# A nanobody interface with O13800

The target was the protein with UniProt accession O13800, or possibly one domain of it, and the binder was a nanobody (VHH).

Target sequence: MNQVTQFSGNSANLMLYWILKSYYSRFDRIMWIDTLGTFNPAALPLPCLEKTMLVRSFDAQGLKDAVDELESNLKSSEDQAYALCIDSFSNPIGLLMAQGNISFAHAFMMTLGRKCRILTRKFRLAVYLSTSLVYIKQLHLSKPALGNSWPFCLDHSYILEDQQHNKCLVHCNQSRKDLLGCSQLFLLLKGSFTHEYLTIDFYNGTPVSVSSKLHVSPSLYHSSTLNSPS

Starting nanobody: DVQLVESGGGLVQPGGSLRLSCAASGRTFSSYAVGWFRQAPGKEREFIGAISGSGGSTYYTVSEKGRFTISRDNSKNTLYLQMNSLRPEDTAVYYCAAKEYFTAVSYSDYDYWGQGTLVTVSS

A model of the two together, with the target as the first chain:
């Protein structure tokens, strides 16, 4: 059963590229919804690009139309495995909220998120989302955007925290109880997700690496720093 | 029914640009999703991209690497294809097409087709 996975942070789109670069052979078709206009085809191998449909949607209605188009494709191709990447989900929702009707924007967001989750249960579909972080000044912490109800639409949520020296920490923010655990890992971001001592744990289609020193430490599973701001 | 007429094709040098137009007549243009296709001699018709009826979403094959831009002007019932950095392999007959309901990106799903306009990129 495929799942809805969120990556939040400035480097979140790199995880989407890394997932496709690593696993595009598992999918027959890929839809990439680009809401920021920042899609970089050089980040993906040509065989991956050849099965990828780029959708540019800069508002919430365009995002919904793209998901409805995906649903139509899934219904007509039940034997095929699909990946949906949305970079970024939070931007068009945030623009809709800024128009002043926050109750409508929230309902729109939740309806769309529930639809994505239902599609992953009904069809051979994996959904990968990127979202921004919201900085909480009094706590010196960042948390995923879109508020407290949004996580109910997700199976997994990871926070990417950029570090010095082209590194990024990946923190598990949320994982459903009915799935095998999640790992939080130290990632090296230097134009790619590679490091000499990476150990990959694939609960959500996302490989990660761990050094032998980090493997002995409970800090790999220590998510309390990111869970404190709730 | 909707009728579609392409224009703007012609001879262009490599590295050049062209803007194709597709004029629609008949039923309300804004109710259609519209797209561009091309067919080089001896090849299958190839999807380039499409735009929703509202213009809020555009869909592209990634093989064009961002050289092509689709837009529409519903007040003029016109679809556009801006092509930049043209290469000899872009030589083809270019078609616009329309469908009443936005569905999967496939030329079997489009109901209405123009006659085509020839683009030749010489070198």
């Amino acid at each position: 059963m495929n799942q809805v996975t969120q990556f939040s942070g400035n480097s979140a789109n790199l995880m989407l590229y890394w997932i496709l670069k690593s696993y595009y052979s598992r999918f027959d078709r890929i839809m990439w919804i680009d809401t920021l206009g920042t899609f970089n085809p050089a980040a993906l191998p040509l065989p991956c690009l050849e099965k990828t449909m780029l959708v540019r949607s800069f508002d919430a209605q365009g995002l919904k139309d793209a998901v409805d188009e995906l649903e139509s494709n899934l219904k007509s191709s039940e034997d095929q495995a699909y990946a949906l990447c949305i970079d970024s989900f939070s931007n068009p929702i945030g623009l809709l909220m800024a128009q002043g009707n926050i109750s409508f924007a929230h309902a729109f967001m939740m309806t769309l998120g529930r639809k994505c989750r239902i599609l992953t249960r009904k069809f051979r579909l994996a959904v990968y989302l990127s979202t921004s972080l919201v900085y909480i000044k009094q706590l010196h912490l960042s948390k995923p955007a879109l508020g407290n109800s949004w996580p109910f639409c997700l199976d997994h949520s990871y926070i990417l925290e950029d570090q010095q020296h082209n590194k990024c920490l990946v923190h598990c923010n949320q994982s459903r109880k009915d799935l095998l655990g999640c790992s939080q890992l130290f990632l090296l971001l230097k134009g790619s997700f590679t490091h000499e001592y990476l150990t990959i744990d694939f609960y959500n289609g996302t490989p990660v690496s761990v050094s032998s020193k980090l493997h002995v430490s409970p800090s790999l599973y220590h998510s309390s720093t990111l869970n404190s701001p709730s | 029914d909707v009728q579609l007429v392409e224009s703007g094709g012609g001879l262009v040098q490599p590295g050049g640009s062209l803007r194709l137009s597709c004029a629609a007549s008949g039923r309300t243009f804004s109710s259609y999703a519209v797209g561009w296709f091309r067919q080089a001699p001896g090849k299958e018709r190839e999807f380039i991209g499409a735009i929703s009826g509202s213009g809020g979403s555009t869909y592209y094959t990634v093989s064009e690497k961002g050289r092509f831009t689709i837009s529409r002007d519903n007040s003029k019932n016109t679809l556009y294809l801006q092509m930049n950095s043209l290469r000899p392999e872009d030589t083809a007959v270019y078609y616009c097409a329309a469908k009443e309901y936005f569905t999967a990106v496939s030329y079997s799903d489009y109901d209405y087709w123009g006659q085509g306009t020839l683009v030749t990129v010489s070198s």

The target's site comprised strand residues T52 to S57, loop residues F39 and F58, and helical surfaces around L46 to E50 and G62 to N73. Numbering is sequential along each chain, without an antibody scheme. All structures and outcomes here were predicted by computation, not measured.

## CDR2 and the target strand

Step 1 applied T58E and Y59F to the starting design, and predicted binding became far stronger. The starting nanobody could not be placed reliably on the target. Now its E58 formed a backbone hydrogen bond and a salt bridge with target R56 and rested against target F58, while its F59 lay on target M53, V55, A66 and E69. Charge pairing and a covered hydrophobic surface plausibly settled CDR2, though neither edit was isolated. Both were carried forward.

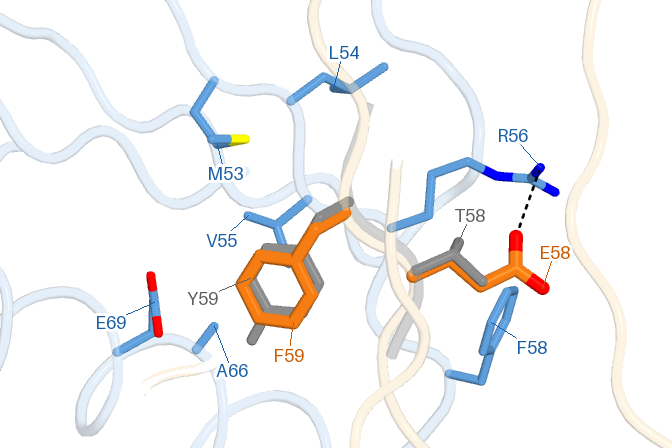
T58E and Y59F beside target M53, V55, R56 and F58, with old side chains gray, new ones orange and target residues blue. Each close-up shows one of several predicted models, with close polar atoms joined by dashes; a bond that most other predictions lack is treated as absent in the text.

Step 2 tried E58Y, F59Y and the framework edit T61A. Predicted binding matched the best design so far, more or less, and the edits were dropped. Binder Y58 kept the backbone bond to target R56 but lost the salt bridge, and binder Y59 no longer reached target A66. New contacts, including binder Y60 against target L54, may have compensated.

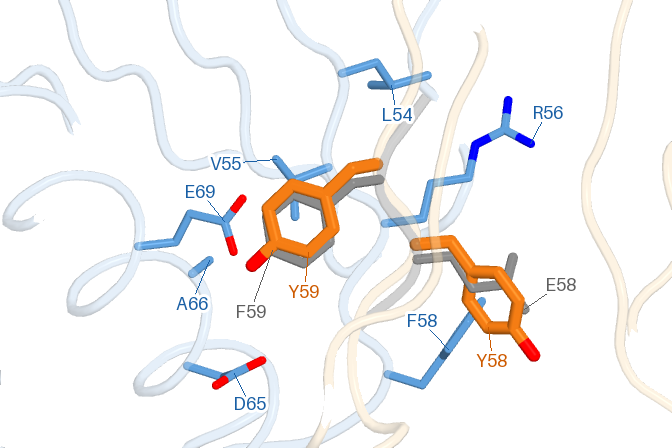
E58Y and F59Y near target V55, R56, F58 and E69.

With S54T, S57H and F59I in CDR2 and A104S in CDR3, step 3 gave far weaker predicted binding and was discarded. Binder S54 had hydrogen-bonded to target D65, and binder S57 to target S57 and G62, but the edited nanobody had no dependable placement. Histidine may have crowded a serine-sized space, or isoleucine may have substituted poorly for the ring; the causes could not be separated.

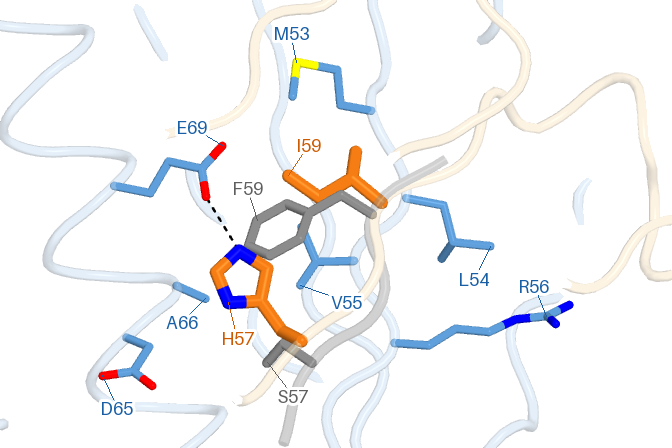
S57H and F59I with target M53, V55, D65 and A66.

Step 4 combined E58T, F59Y, T61A and V62F, and predicted binding was slightly stronger. In the framework, binder V62 had touched target L49, T52 and L54; the larger F62 gave up T52 and reached target F39 and P41. Binder T58 kept only the backbone bond to target R56, and CDR2 lost hydrogen bonds elsewhere. Wider hydrophobic coverage perhaps outweighed those losses. This became the best design so far.

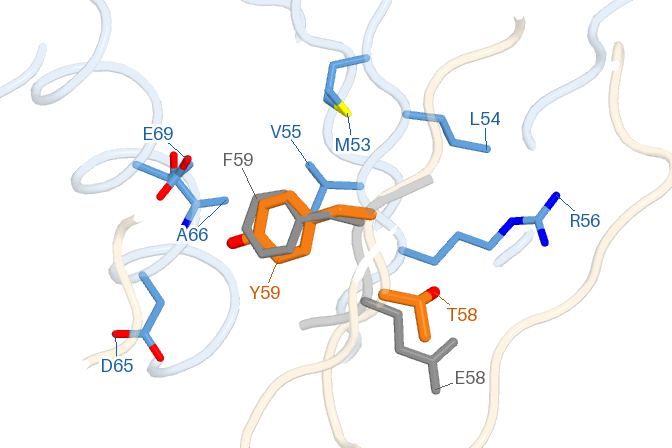
E58T and F59Y alongside target M53, V55, R56 and E69.

## The framework and the hydrophobic patch

S54R, T58D and F62V, in step 5, weakened predicted binding and were not kept. Binder R54 gained a salt bridge to target D65, and binder D58 gained one to target R56. Binder V62 added a backbone bond to target T52 but lost target P41. The contacts did not clearly explain the decline, although exposed salt bridges often gain little over contact with water.

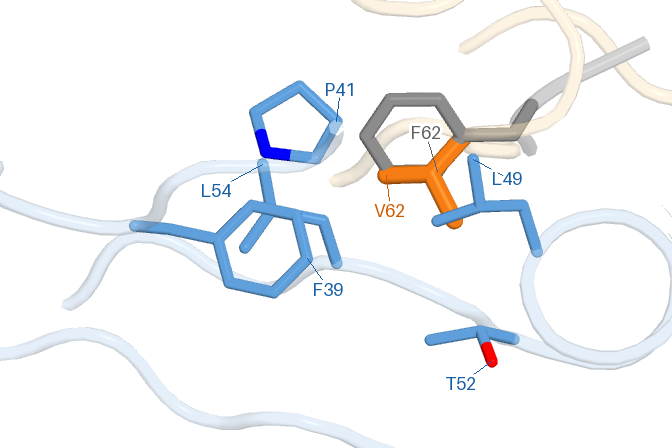
F62V among target F39, P41, L49, T52 and L54.

Step 6 paired the framework edits F62I and K65W; predicted binding was weaker, so both were dropped. Binder I62 stayed on target F39, L49 and L54. Binder W65 met target P41, whereas lysine had lain along target L46, and binder V105 lost its hold on target E69. The bulky indole may have disturbed how the nanobody sat.

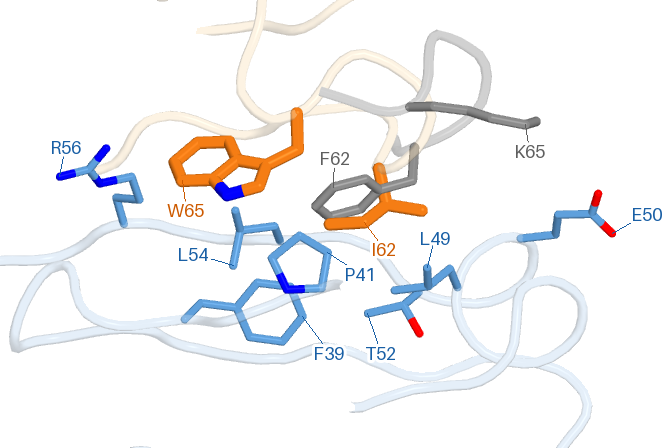
F62I and K65W near target F39, P41, L49 and L54.

Step 7 brought F62V with the CDR3 edit T103R, and weaker predicted binding ruled the pair out. Binder V62 reached only target L49 and T52, binder K65 left target L46, and binder R103 merely grazed target E69 and S72. Together with step 5, this suggested that valine was too small for the patch, though it was never tested alone.

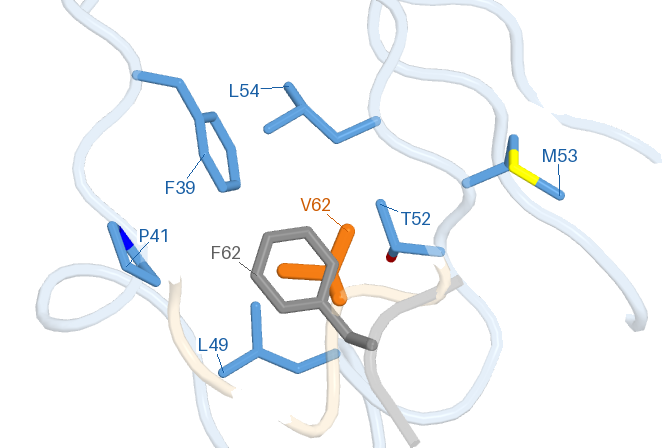
F62V with target F39, L49, T52 and L54.

Step 8 made F62I alone, which left predicted binding about the same and was not adopted. The nanobody shifted, taking its I62 away from the patch to target S72 and its K65 off target L46. The tie therefore did not show that isoleucine could replace phenylalanine within the patch.

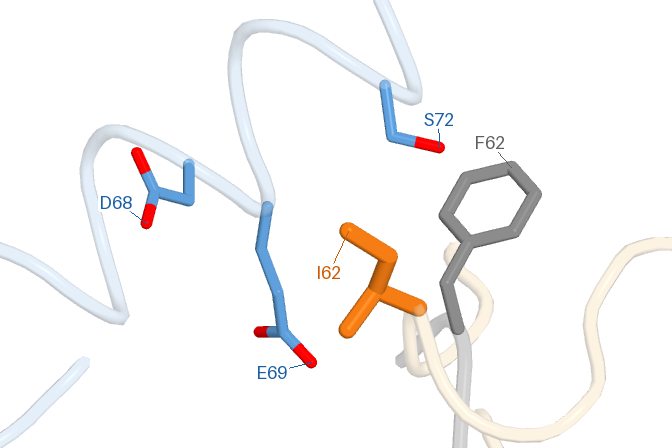
F62I near target D68, E69 and S72, with the old binder overlaid on the new pose.

Y59F joined F62I in step 9, and predicted binding again hardly changed. In a shifted pose, binder F59 met target R29, T52 and M53, binder I62 met target S72, and binder V105 lost target E69. The movement made the side chains hard to compare directly. The step 4 design remained the best so far.

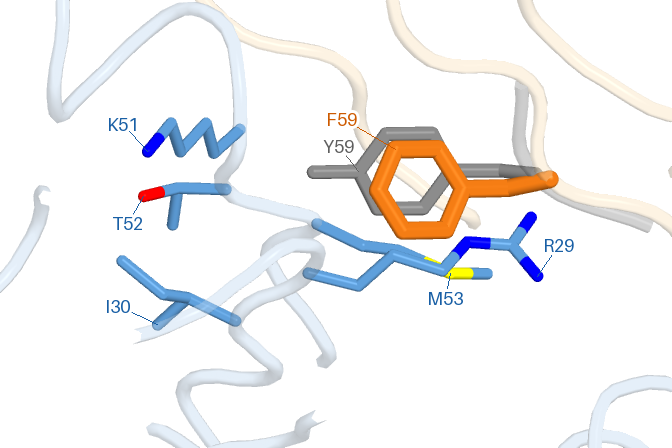
Y59F near target R29, T52 and M53, with the old binder superimposed on the new pose.

## CDR3, the framework and the target helices

Step 10 introduced T58E, F62L, K99R and V105T, making predicted binding far stronger. Binder E58 restored the salt bridge to target R56. Binder L62 nestled among target F39, L49, T52 and L54, adding a backbone bond to T52. In CDR3, T105 kept valine's contacts with target E69, added a hydrogen bond to it through the new hydroxyl, and touched target M53. Binder R99, like the lysine before it, made no lasting contact. The gain plausibly came from several parts of the interface fitting at once, and all four edits were carried forward.

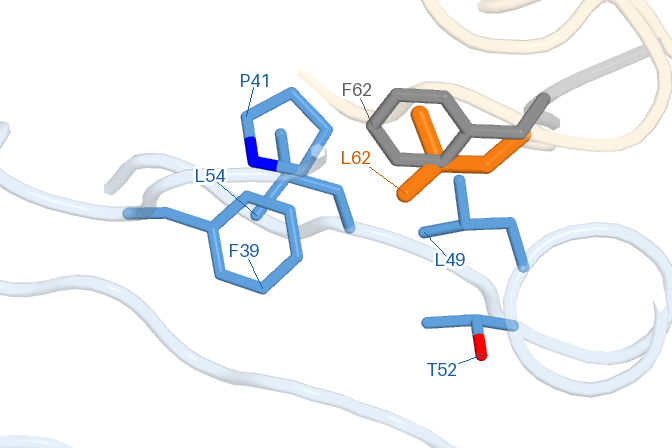
F62L amid target F39, P41, L49, T52 and L54.

After S57T, F102T and S106F in step 11, predicted binding was essentially unchanged, and the edits were set aside. Binder T57 kept the hydrogen bond to target S57, while binder T102 stayed clear of the target. Binder F106 newly covered target M31, M53, V55 and E69 and bonded to E69 through its backbone. However, binder T105 lost its packing and backbone bond, so CDR3 seemed to trade one anchor for another.

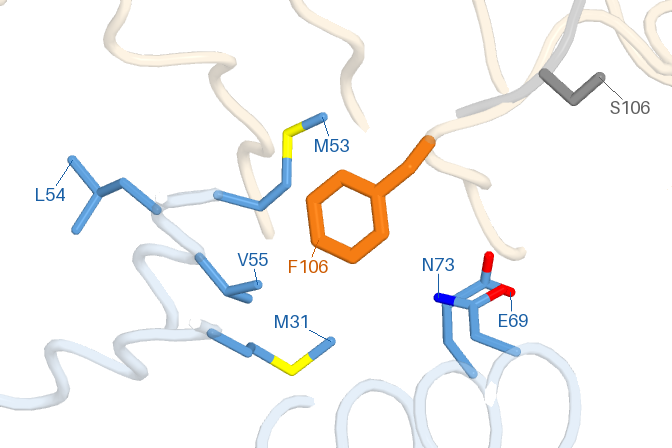
S106F near target M31, M53, V55 and E69, with the old binder overlaid on the new pose.

Step 12, K65Y with T105M, produced weaker predicted binding and was rejected. Binder K65 had lain against target L46 and formed a salt bridge with target E50; tyrosine went to target F39 and P41 instead. Binder M105 kept threonine's packing and backbone bond but had no hydroxyl to offer target E69. Losing these polar contacts with acidic residues was a likely cause.

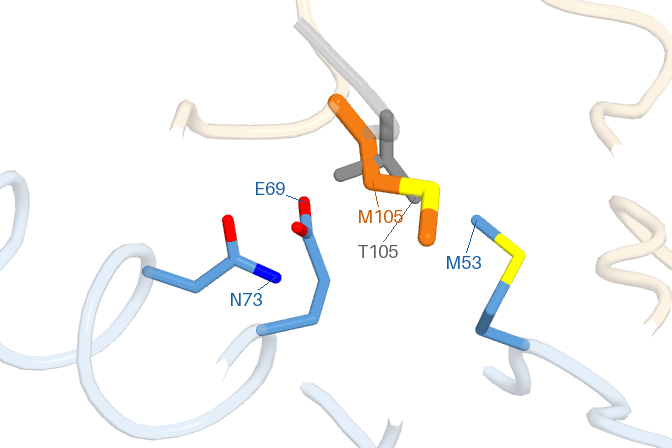
T105M beside target M53, E69 and N73.

The single edit A104R in step 13 left predicted binding roughly level and was not retained. Where alanine had only brushed target E69, arginine formed a salt bridge with it and a hydrogen bond with target S72. Binder T105 meanwhile lost its contacts with E69, suggesting that the neighbours competed for the same carboxylate.

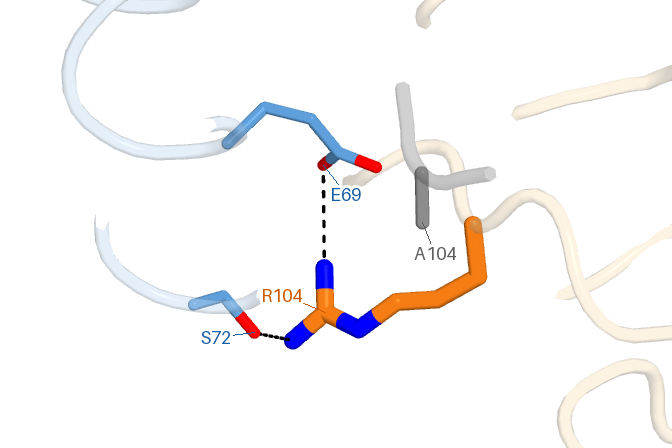
A104R with target E69 and S72.

Step 14 combined S57T and K65Y with no appreciable change in predicted binding, so neither was kept. Binder Y65 lost the salt bridge to target E50 but lay against target P41, L46 and L49. Binder T57 added packing against target S57, and binder T105 gained a hydrogen bond to target N73. This pointed toward T105M as the costlier edit in step 12, although the tyrosine sat differently there.

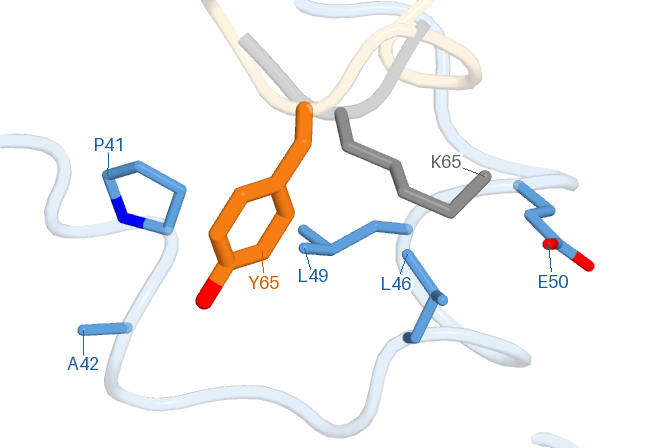
K65Y near target P41, L46, L49 and E50.

## The interface as a whole

The best design overall came from step 10 and carried T58E, T61A, V62L, K99R and V105T relative to the start. Its interface was modelled with confidence, and its predicted binding was far stronger than the starting design's.

Final nanobody: DVQLVESGGGLVQPGGSLRLSCAASGRTFSSYAVGWFRQAPGKEREFIGAISGSGGSEYYALSEKGRFTISRDNSKNTLYLQMNSLRPEDTAVYYCAAREYFTATSYSDYDYWGQGTLVTVSS

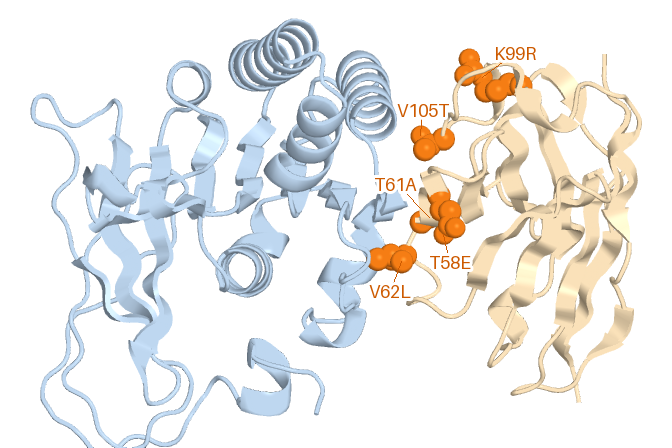
The final complex, with the target pale blue, the binder pale orange and side chains that differ from the start as orange spheres.

The predictions favored a binder that ran along the target strand, with backbone bonds from binder E58, Y60 and L62 to target R56, L54 and T52, respectively. Glutamate at binder position 58, paired with target R56, featured in both large gains, although an acid there did not guarantee improvement. Binder position 59 suited an aromatic ring over target V55, and position 57 a small hydroxyl side chain.

On the flanks, the predictions favored leucine or phenylalanine at binder position 62 for the patch of target F39, L49 and L54, and threonine at binder position 105 for target E69. Lysine at binder position 65 complemented target L46 and E50, with tyrosine tolerated in one setting.

The choices to avoid, each seen only in combination, were histidine at binder position 57 with isoleucine at 59, a return to valine at 62, tryptophan at 65 and methionine at 105. New CDR3 contacts that displaced existing ones on target E69 brought no predicted gain.